# Shaping a minibinder for yeast ribosomal protein eS27A

The target, small ribosomal subunit protein eS27A from Saccharomyces cerevisiae: MVLVQDLLHPTAASEARKHKLKTLVQGPRSYFLDVKCPGCLNITTVFSHAQTAVTCESCSTILCTPTGGKAKLSEGTSFRRK

The starting design, a minibinder of 93 residues: SSYAYNAVVDFARDVKRYDPEALDRMVEFADWARRNPKKASKGDFLAELRVTKEDTPGVSDDLFNRAIDALRGSSKDDTMDAFADATYYVKNQ

The site combines strands and loops. The target's strands present the aromatic rings of F32 and F47, along with T44, T45 and V46. Its loops supply P28, R29 and S30 in one stretch, and H49, Q51, V54 and E57 in another.

The binder meets the target's rings mainly with helix 2, which carries F29 and W32. Its helix 3 runs from target Q51 to target P28, and K39, in the loop between these helices, reaches target E57. From here on, target residues are labelled as such, and all others belong to the binder.

Every structure and binding outcome here comes from computation rather than measurement. Each variant is made from the best design so far and compared with it.

## Helix 3 and its surroundings

Is E48->I a swap I'd regret ordering?

Result: Probably, since predicted binding gets worse. E48, in helix 3, hydrogen-bonds to target S30. Isoleucine cannot make that bond and leans on target F47 instead. The binder shifts, bringing F29 against target F32 and W32 against target T45, but these gains apparently do not make up for the change. The swap is dropped.

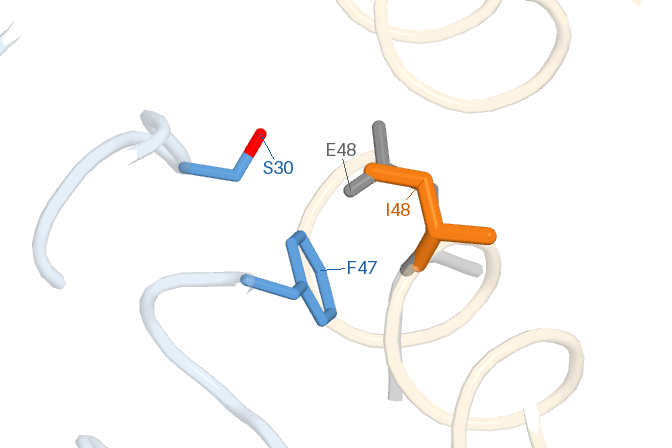
E48->I, with the old side chain in gray, the new one in orange, and target S30 and F47 in blue. Only one of the repeated predictions is pictured each time, with dashes for its possible hydrogen bonds; the text follows the consensus of the predictions, so the two can differ.

I need a binder at least as good as the best design so far. Does a variant with W32->I, A47->W, E48->F and V51->Y clear that bar?

Result: No, it is predicted to fall far short. The swaps remove the W32 ring from target F32 and F47 and add aromatic bulk all along helix 3. The variant cannot be placed reliably on the target, so its contacts are unknown. Lost packing and crowding are both plausible causes.

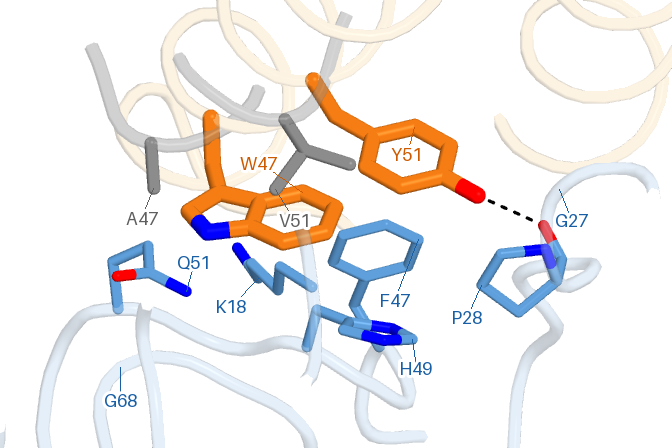
A47->W and V51->Y, with target P28, F47, H49 and Q51.

If the best design so far acquires Y18->F, D19->Q, V51->Y and G58->H, which way does binding move?

Result: Sharply downward, by prediction. Of these positions, only V51 has steady contacts beforehand, nestling among target R29, S30 and H49. Tyrosine may be too large for that spot, but the new arrangement is uncertain and the other swaps could contribute.

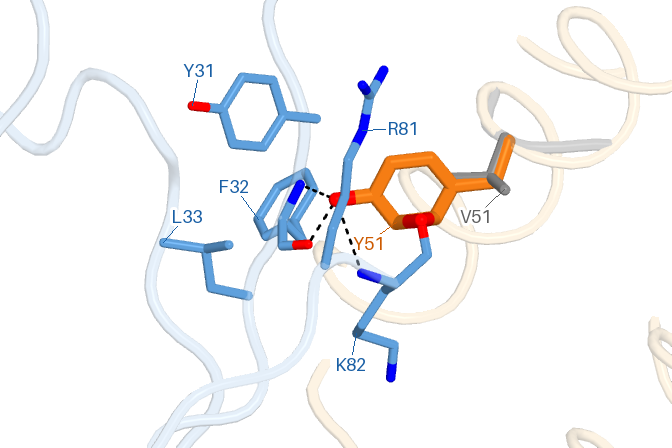
V51->Y, with the old binder overlaid on the new pose near target Y31, F32 and L33.

Would I regret ordering F29->V, D44->M, V51->W and D55->S together?

Result: Very likely, as modelled binding is far worse. F29 and D44 normally touch target F47, D44 also hydrogen-bonds to the backbone of target Q51, and V51 and D55 meet target R29. Methionine gives up the bonding carboxylate, and position 51 again grows bulky. No dependable pose emerges to separate these effects.

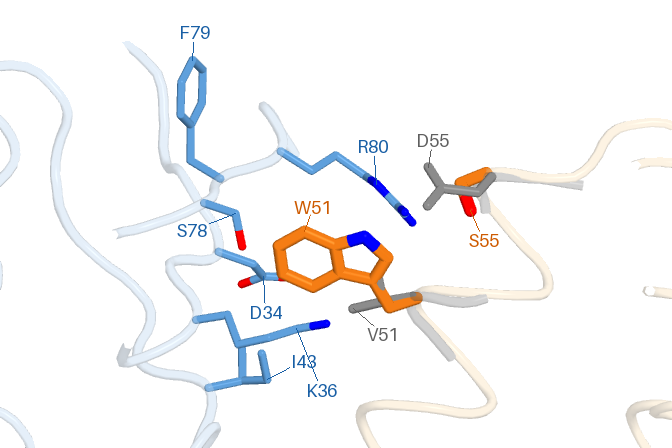
V51->W and D55->S, with the old binder overlaid on the new pose near target D34, K36, I43 and F79.

Does a variant with E54->F, D55->Y and P57->H at least equal the best design so far?

Result: No, its predicted binding is much weaker. E54 and D55 lie against target P28 at the end of helix 3, and D55 also meets target R29. Rings can stack well on proline and arginine, yet this variant finds no convincing fit. Added bulk or lost negative charge may be responsible.

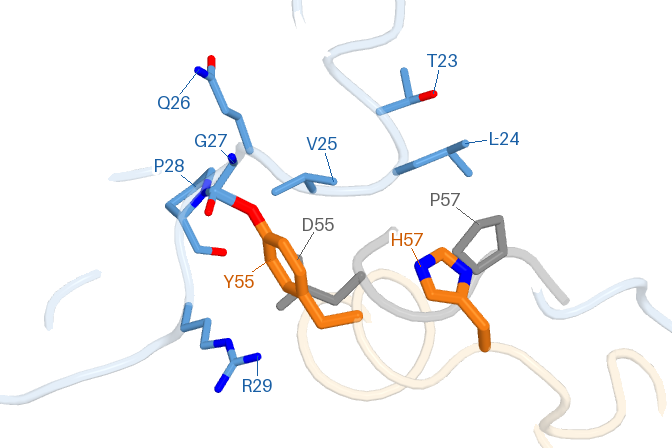
D55->Y and P57->H, with the target stretch from T23 to R29.

Suppose the only swap is P57->K. Where does binding go?

Result: Probably nowhere, as the prediction stays about flat. Neither proline nor lysine at this loop position holds on to the target. Elsewhere, K39 loses its salt bridge to target E57 and D55 parts from target R29, with little apparent cost. P57 stays.

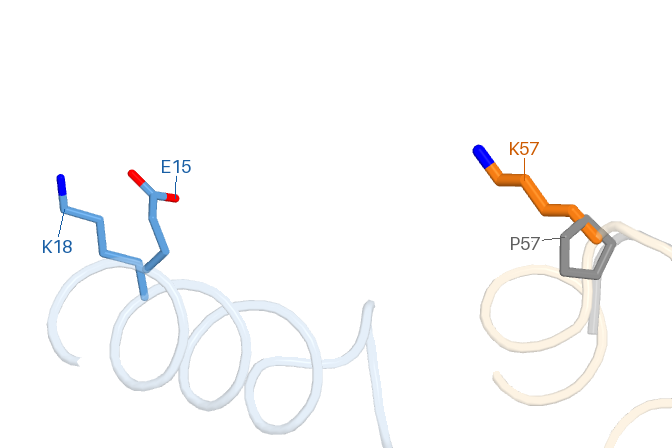
P57->K, with target E15 and K18.

Is the combination of G43->S, D44->Y, E54->I and P57->Y an order I'd regret?

Result: Probably, because binding is expected to drop steeply. Beforehand, G43 only grazes target Q51, D44 engages target F47 and Q51, and E54 rests on target P28. Replacing D44 is a reasonable suspect, but the variant's placement is too uncertain to show a cause.

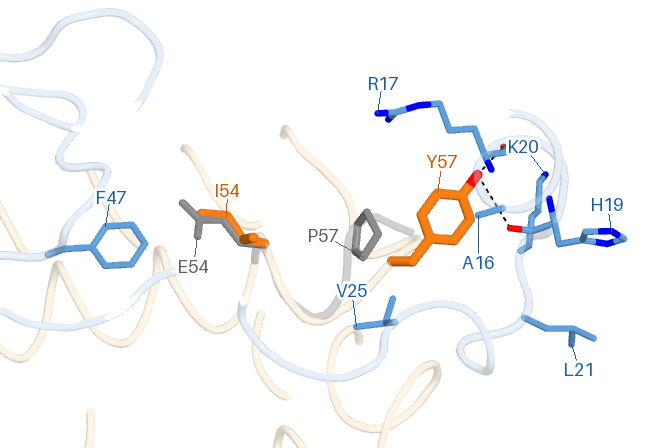
P57->Y and E54->I, with the old binder overlaid on the new pose near target H19, K20, L21 and V25.

## The loop at position 39 and its flanking helices

I want to keep at least the binding I have. Do K39->R, E48->L and P57->Y together manage that?

Result: Yes, they roughly match it in the prediction. R39 keeps the salt bridge to target E57, touches target T44 and hydrogen-bonds to the backbone of target T55. L48 trades the bond with target S30 for contact with target F47, while Y57 finds no steady partner. E21 also gains a salt bridge to target R29. The extra contacts bring no clear advantage, and the starting design remains the best design so far.

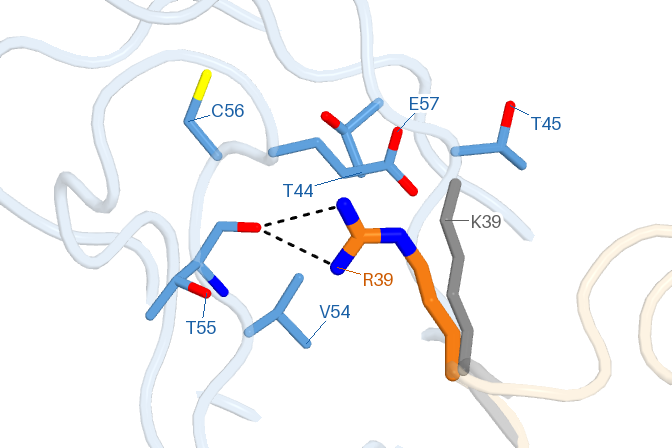
K39->R, with target T44, T55 and E57.

Which direction does binding take with R17->K, R25->E and K39->I?

Result: Slightly upward, according to the prediction. R25, in helix 2, holds a positive charge close to target R29. Glutamate removes that repulsion, though it makes no steady contact here. I39 exchanges the salt bridge for packing against target T44 and V54, whose methyl groups suit a nonpolar neighbour. F29 gains target F32, W32 hydrogen-bonds to the backbone of target T45, and position 17 stays off the interface. No single swap can be credited, and all three are carried forward.

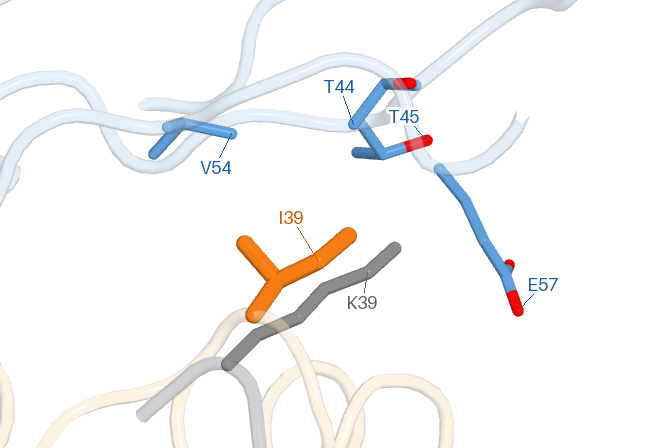
K39->I, with target T44, T45, V54 and E57.

Would I be sorry to have ordered E48->S?

Result: No, it improves predicted binding. Serine gives up the hydrogen bond to target S30 and only brushes target F47. Meanwhile, W32 gains contact with target V46, and E28 eases away from target F32. A smaller residue at 48 may let helix 2 settle better on the strands. The result also suggests that the lost bond alone does not explain the earlier outcome with isoleucine. S48 joins the best design so far.

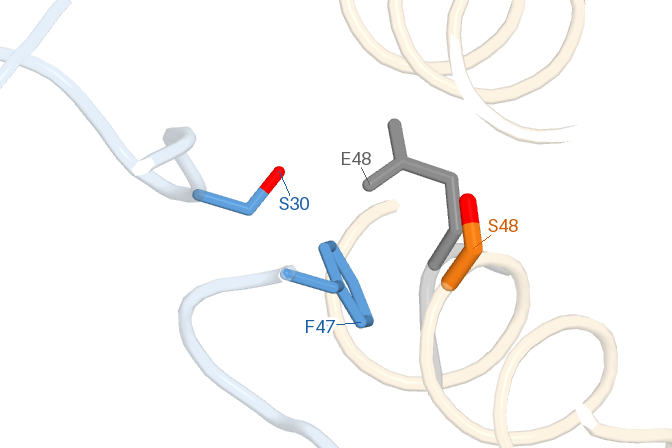
E48->S, with target S30 and F47.

## Helix 2 against target R29, F32 and F47

Does F29->I give a binder at least as good as the best design so far?

Result: No, it falls far below in computed binding. Isoleucine touches target F32 and F47 just as phenylalanine does, but W32 loses target V46, and new hydrogen bonds appear at target Q26 and G68. A flat ring probably fits between aromatic partners in a way that a branched side chain cannot, even though both are hydrophobic. F29 stays.

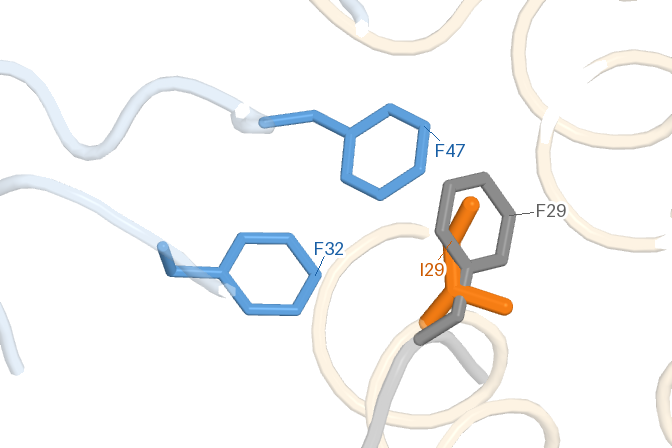
F29->I, with target F32 and F47.

Imagine adding E25->R, E28->R, I39->T and S48->E. How does binding respond?

Result: It is predicted to rise. Where E28 hardly reaches target F32, R28 lies against the ring and hydrogen-bonds to the backbone of target S30, using both its long chain and its polar tip. T39 keeps the contact with target V54, and E48 regains its bond to target S30.

The return to R25 puts like charges together again, replacing a salt bridge that E25 has by now formed with target R29. Since S48->E also undoes an earlier gain, R28 is an appealing explanation, although this variant does not isolate it. All four swaps are carried forward.

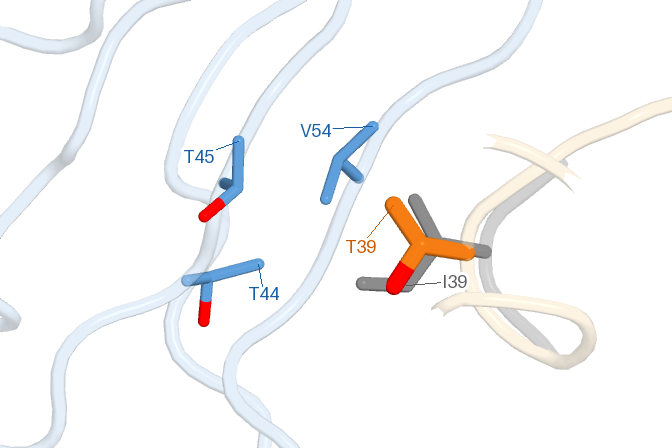
I39->T, with target T44, T45 and V54.

Would I regret a variant carrying R25->E, R28->E and M80->L?

Result: Very probably, with binding predicted to be far worse. E25 and D19 both form salt bridges with target R29, which looks attractive. However, E28 keeps only the contact with target F32 and loses the bond to the backbone of target S30. Position 80, in helix 5, has no steady target contact either way. What R28 supplies may matter more than pairing charges, and the swaps are not kept.

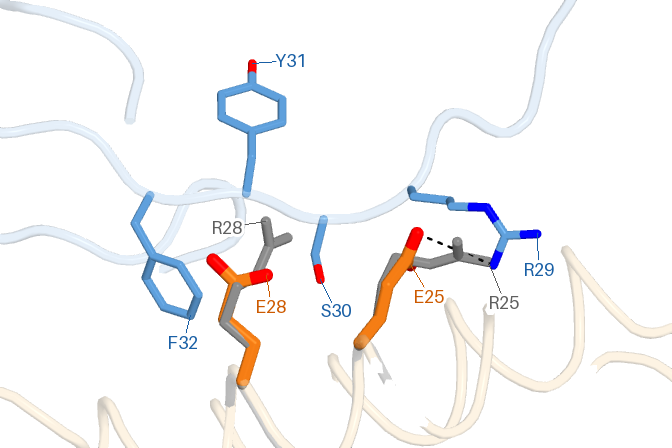
R25->E and R28->E, with target R29, S30, Y31 and F32.

## Along the target's loops

Does A47->W meet the standard of the best design so far?

Result: No, it is expected to miss by a wide margin. A47, in helix 3, sits against target Q51. Tryptophan instead reaches target F47, H49, G68 and G69, while V51 loses target R29 and H49, and R25 loses its packing with target R29. The large ring seems to win its contacts by displacing its neighbours.

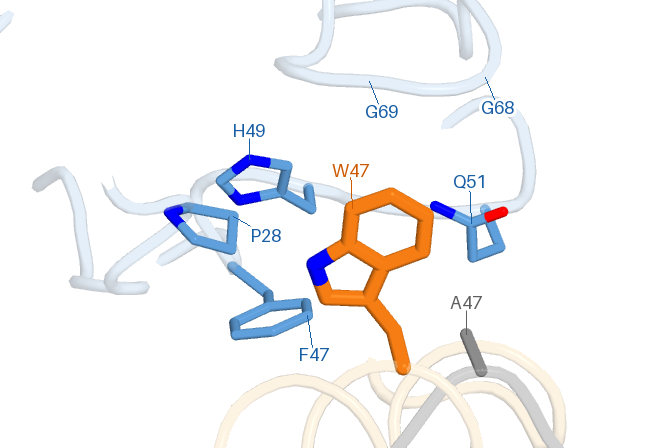
A47->W, with target F47, H49, Q51, G68 and G69.

If the best design so far takes on D55->W, which way does binding go?

Result: A long way down, in the prediction. D55 touches target P28 and R29, whereas tryptophan touches target G27 and R29. That modest change in contacts does not explain so large a drop. A short acidic side chain may simply suit the space beside the target's arginine better.

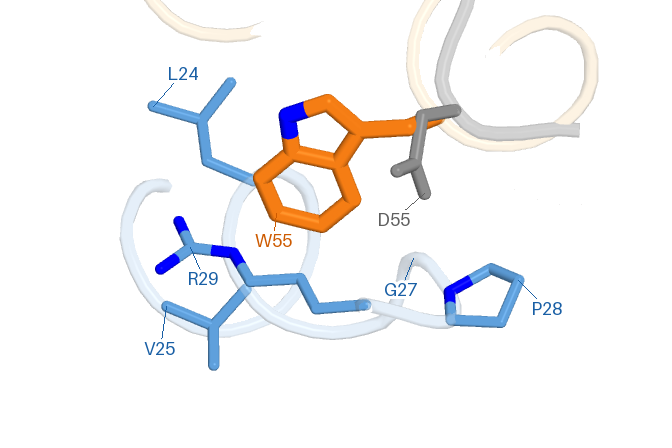
D55->W, with target G27, P28 and R29.

Are R28->E, T39->I, R72->E and D77->A swaps I'd regret ordering together?

Result: Probably, as computed binding gets worse. Position 28 again loses its bond to the backbone of target S30, and D55 slips off target R29, although Y18 picks up target E15 and H19. I39 meets target V54 as threonine does, and positions 72 and 77 remain without steady partners. The pattern again points toward R28 without proving its role.

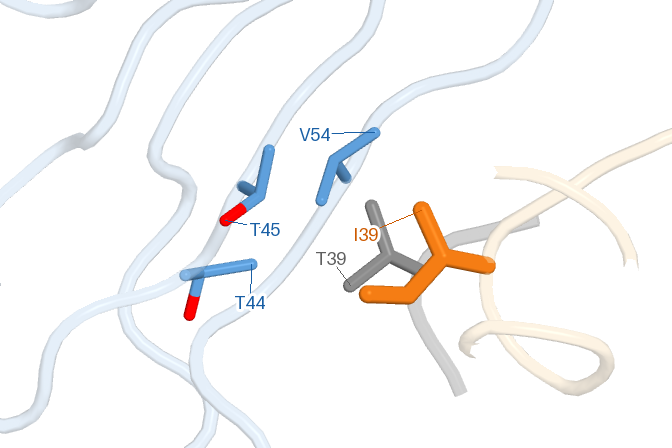
T39->I, with target T44, T45 and V54.

Can a variant with R25->Y, A47->Y and D55->S hold level with the best design so far?

Result: No, it is predicted to bind far less well. Y25 still touches target R29, and S55 hydrogen-bonds to it. Y47 keeps target Q51, adds target F47 and hydrogen-bonds to target H49. Yet V51 loses target H49 and R28 loses target F32. The resemblance to A47->W suggests that bulk at 47 disturbs nearby packing, though the other swaps may share the blame.

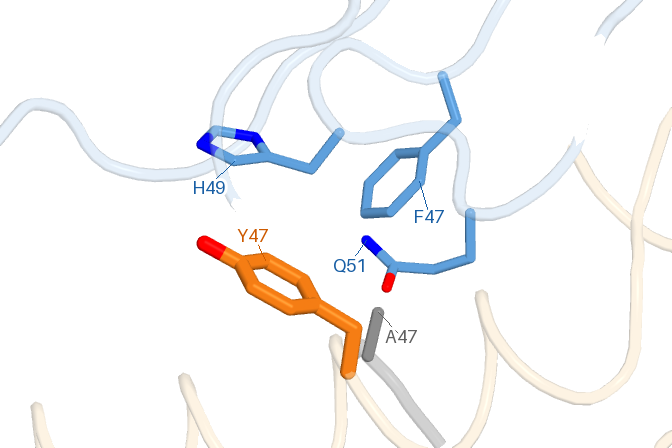
A47->Y, with target F47, H49 and Q51.

Where does binding head with R25->N, R28->E, T39->V and T56->Y?

Result: Steeply downward, as modelled. N25 stays against target R29, and V39 meets target T44 and V54. Y56 brings a previously unengaged loop position to target K22 and R29, while V51 and D55 both lose target R29. E28 once more lacks the bond to the backbone of target S30. Either disturbance could contribute, and the swaps are dropped.

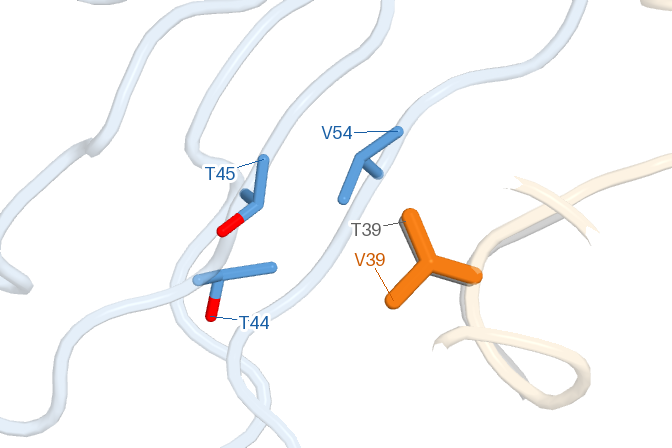
T39->V, with target T44, T45 and V54.

## The interface as a whole

The best design overall is the variant made with E25->R, E28->R, I39->T and S48->E: SSYAYNAVVDFARDVKKYDPEALDRMVRFADWARRNPKTASKGDFLAELRVTKEDTPGVSDDLFNRAIDALRGSSKDDTMDAFADATYYVKNQ

Its net changes from the start are R17->K, E28->R and K39->T. It is predicted to bind far better than the starting design, and its interface is modelled with confidence.

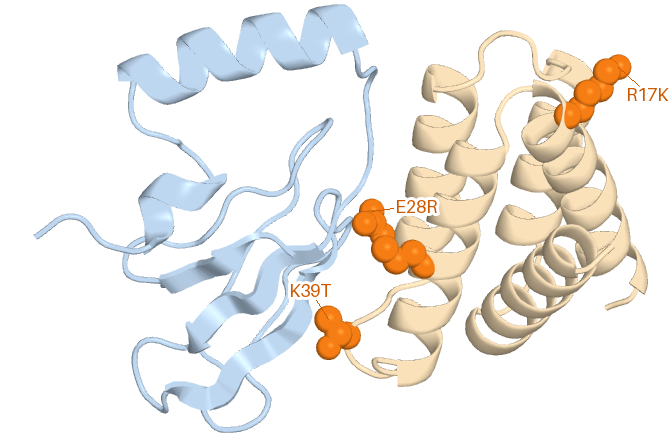
The final complex, with the target in pale blue, the binder in pale orange, and side chains that differ from the start as orange spheres.

On helix 2, the predictions favor aromatic F29 and W32 against target F32 and F47, with W32 also bonding to the backbone of target T45. The evidence is most direct for F29, since W32 is never changed alone. They also favor designs with arginine at 28, reaching target F32 and the backbone of target S30. Every variant that returns it to glutamate fares worse, though always alongside other swaps.

On helix 3, the favored designs keep compact residues: A47 against target Q51, V51 among target P28, R29, S30 and H49, and D55 beside target P28 and R29. They also keep D44 bonded to the backbone of target Q51. Position 48 does best as a polar serine or glutamate, depending on the other swaps, and position 39 accepts threonine or isoleucine against target V54.

The predictions argue against replacing the ring at 29 with a branched side chain, and against large aromatics at 47 and 55, and probably at 51. They also give little reason to chase salt bridges to target R29 or E57, or extra contacts at the rim, when these come at the expense of the central fit.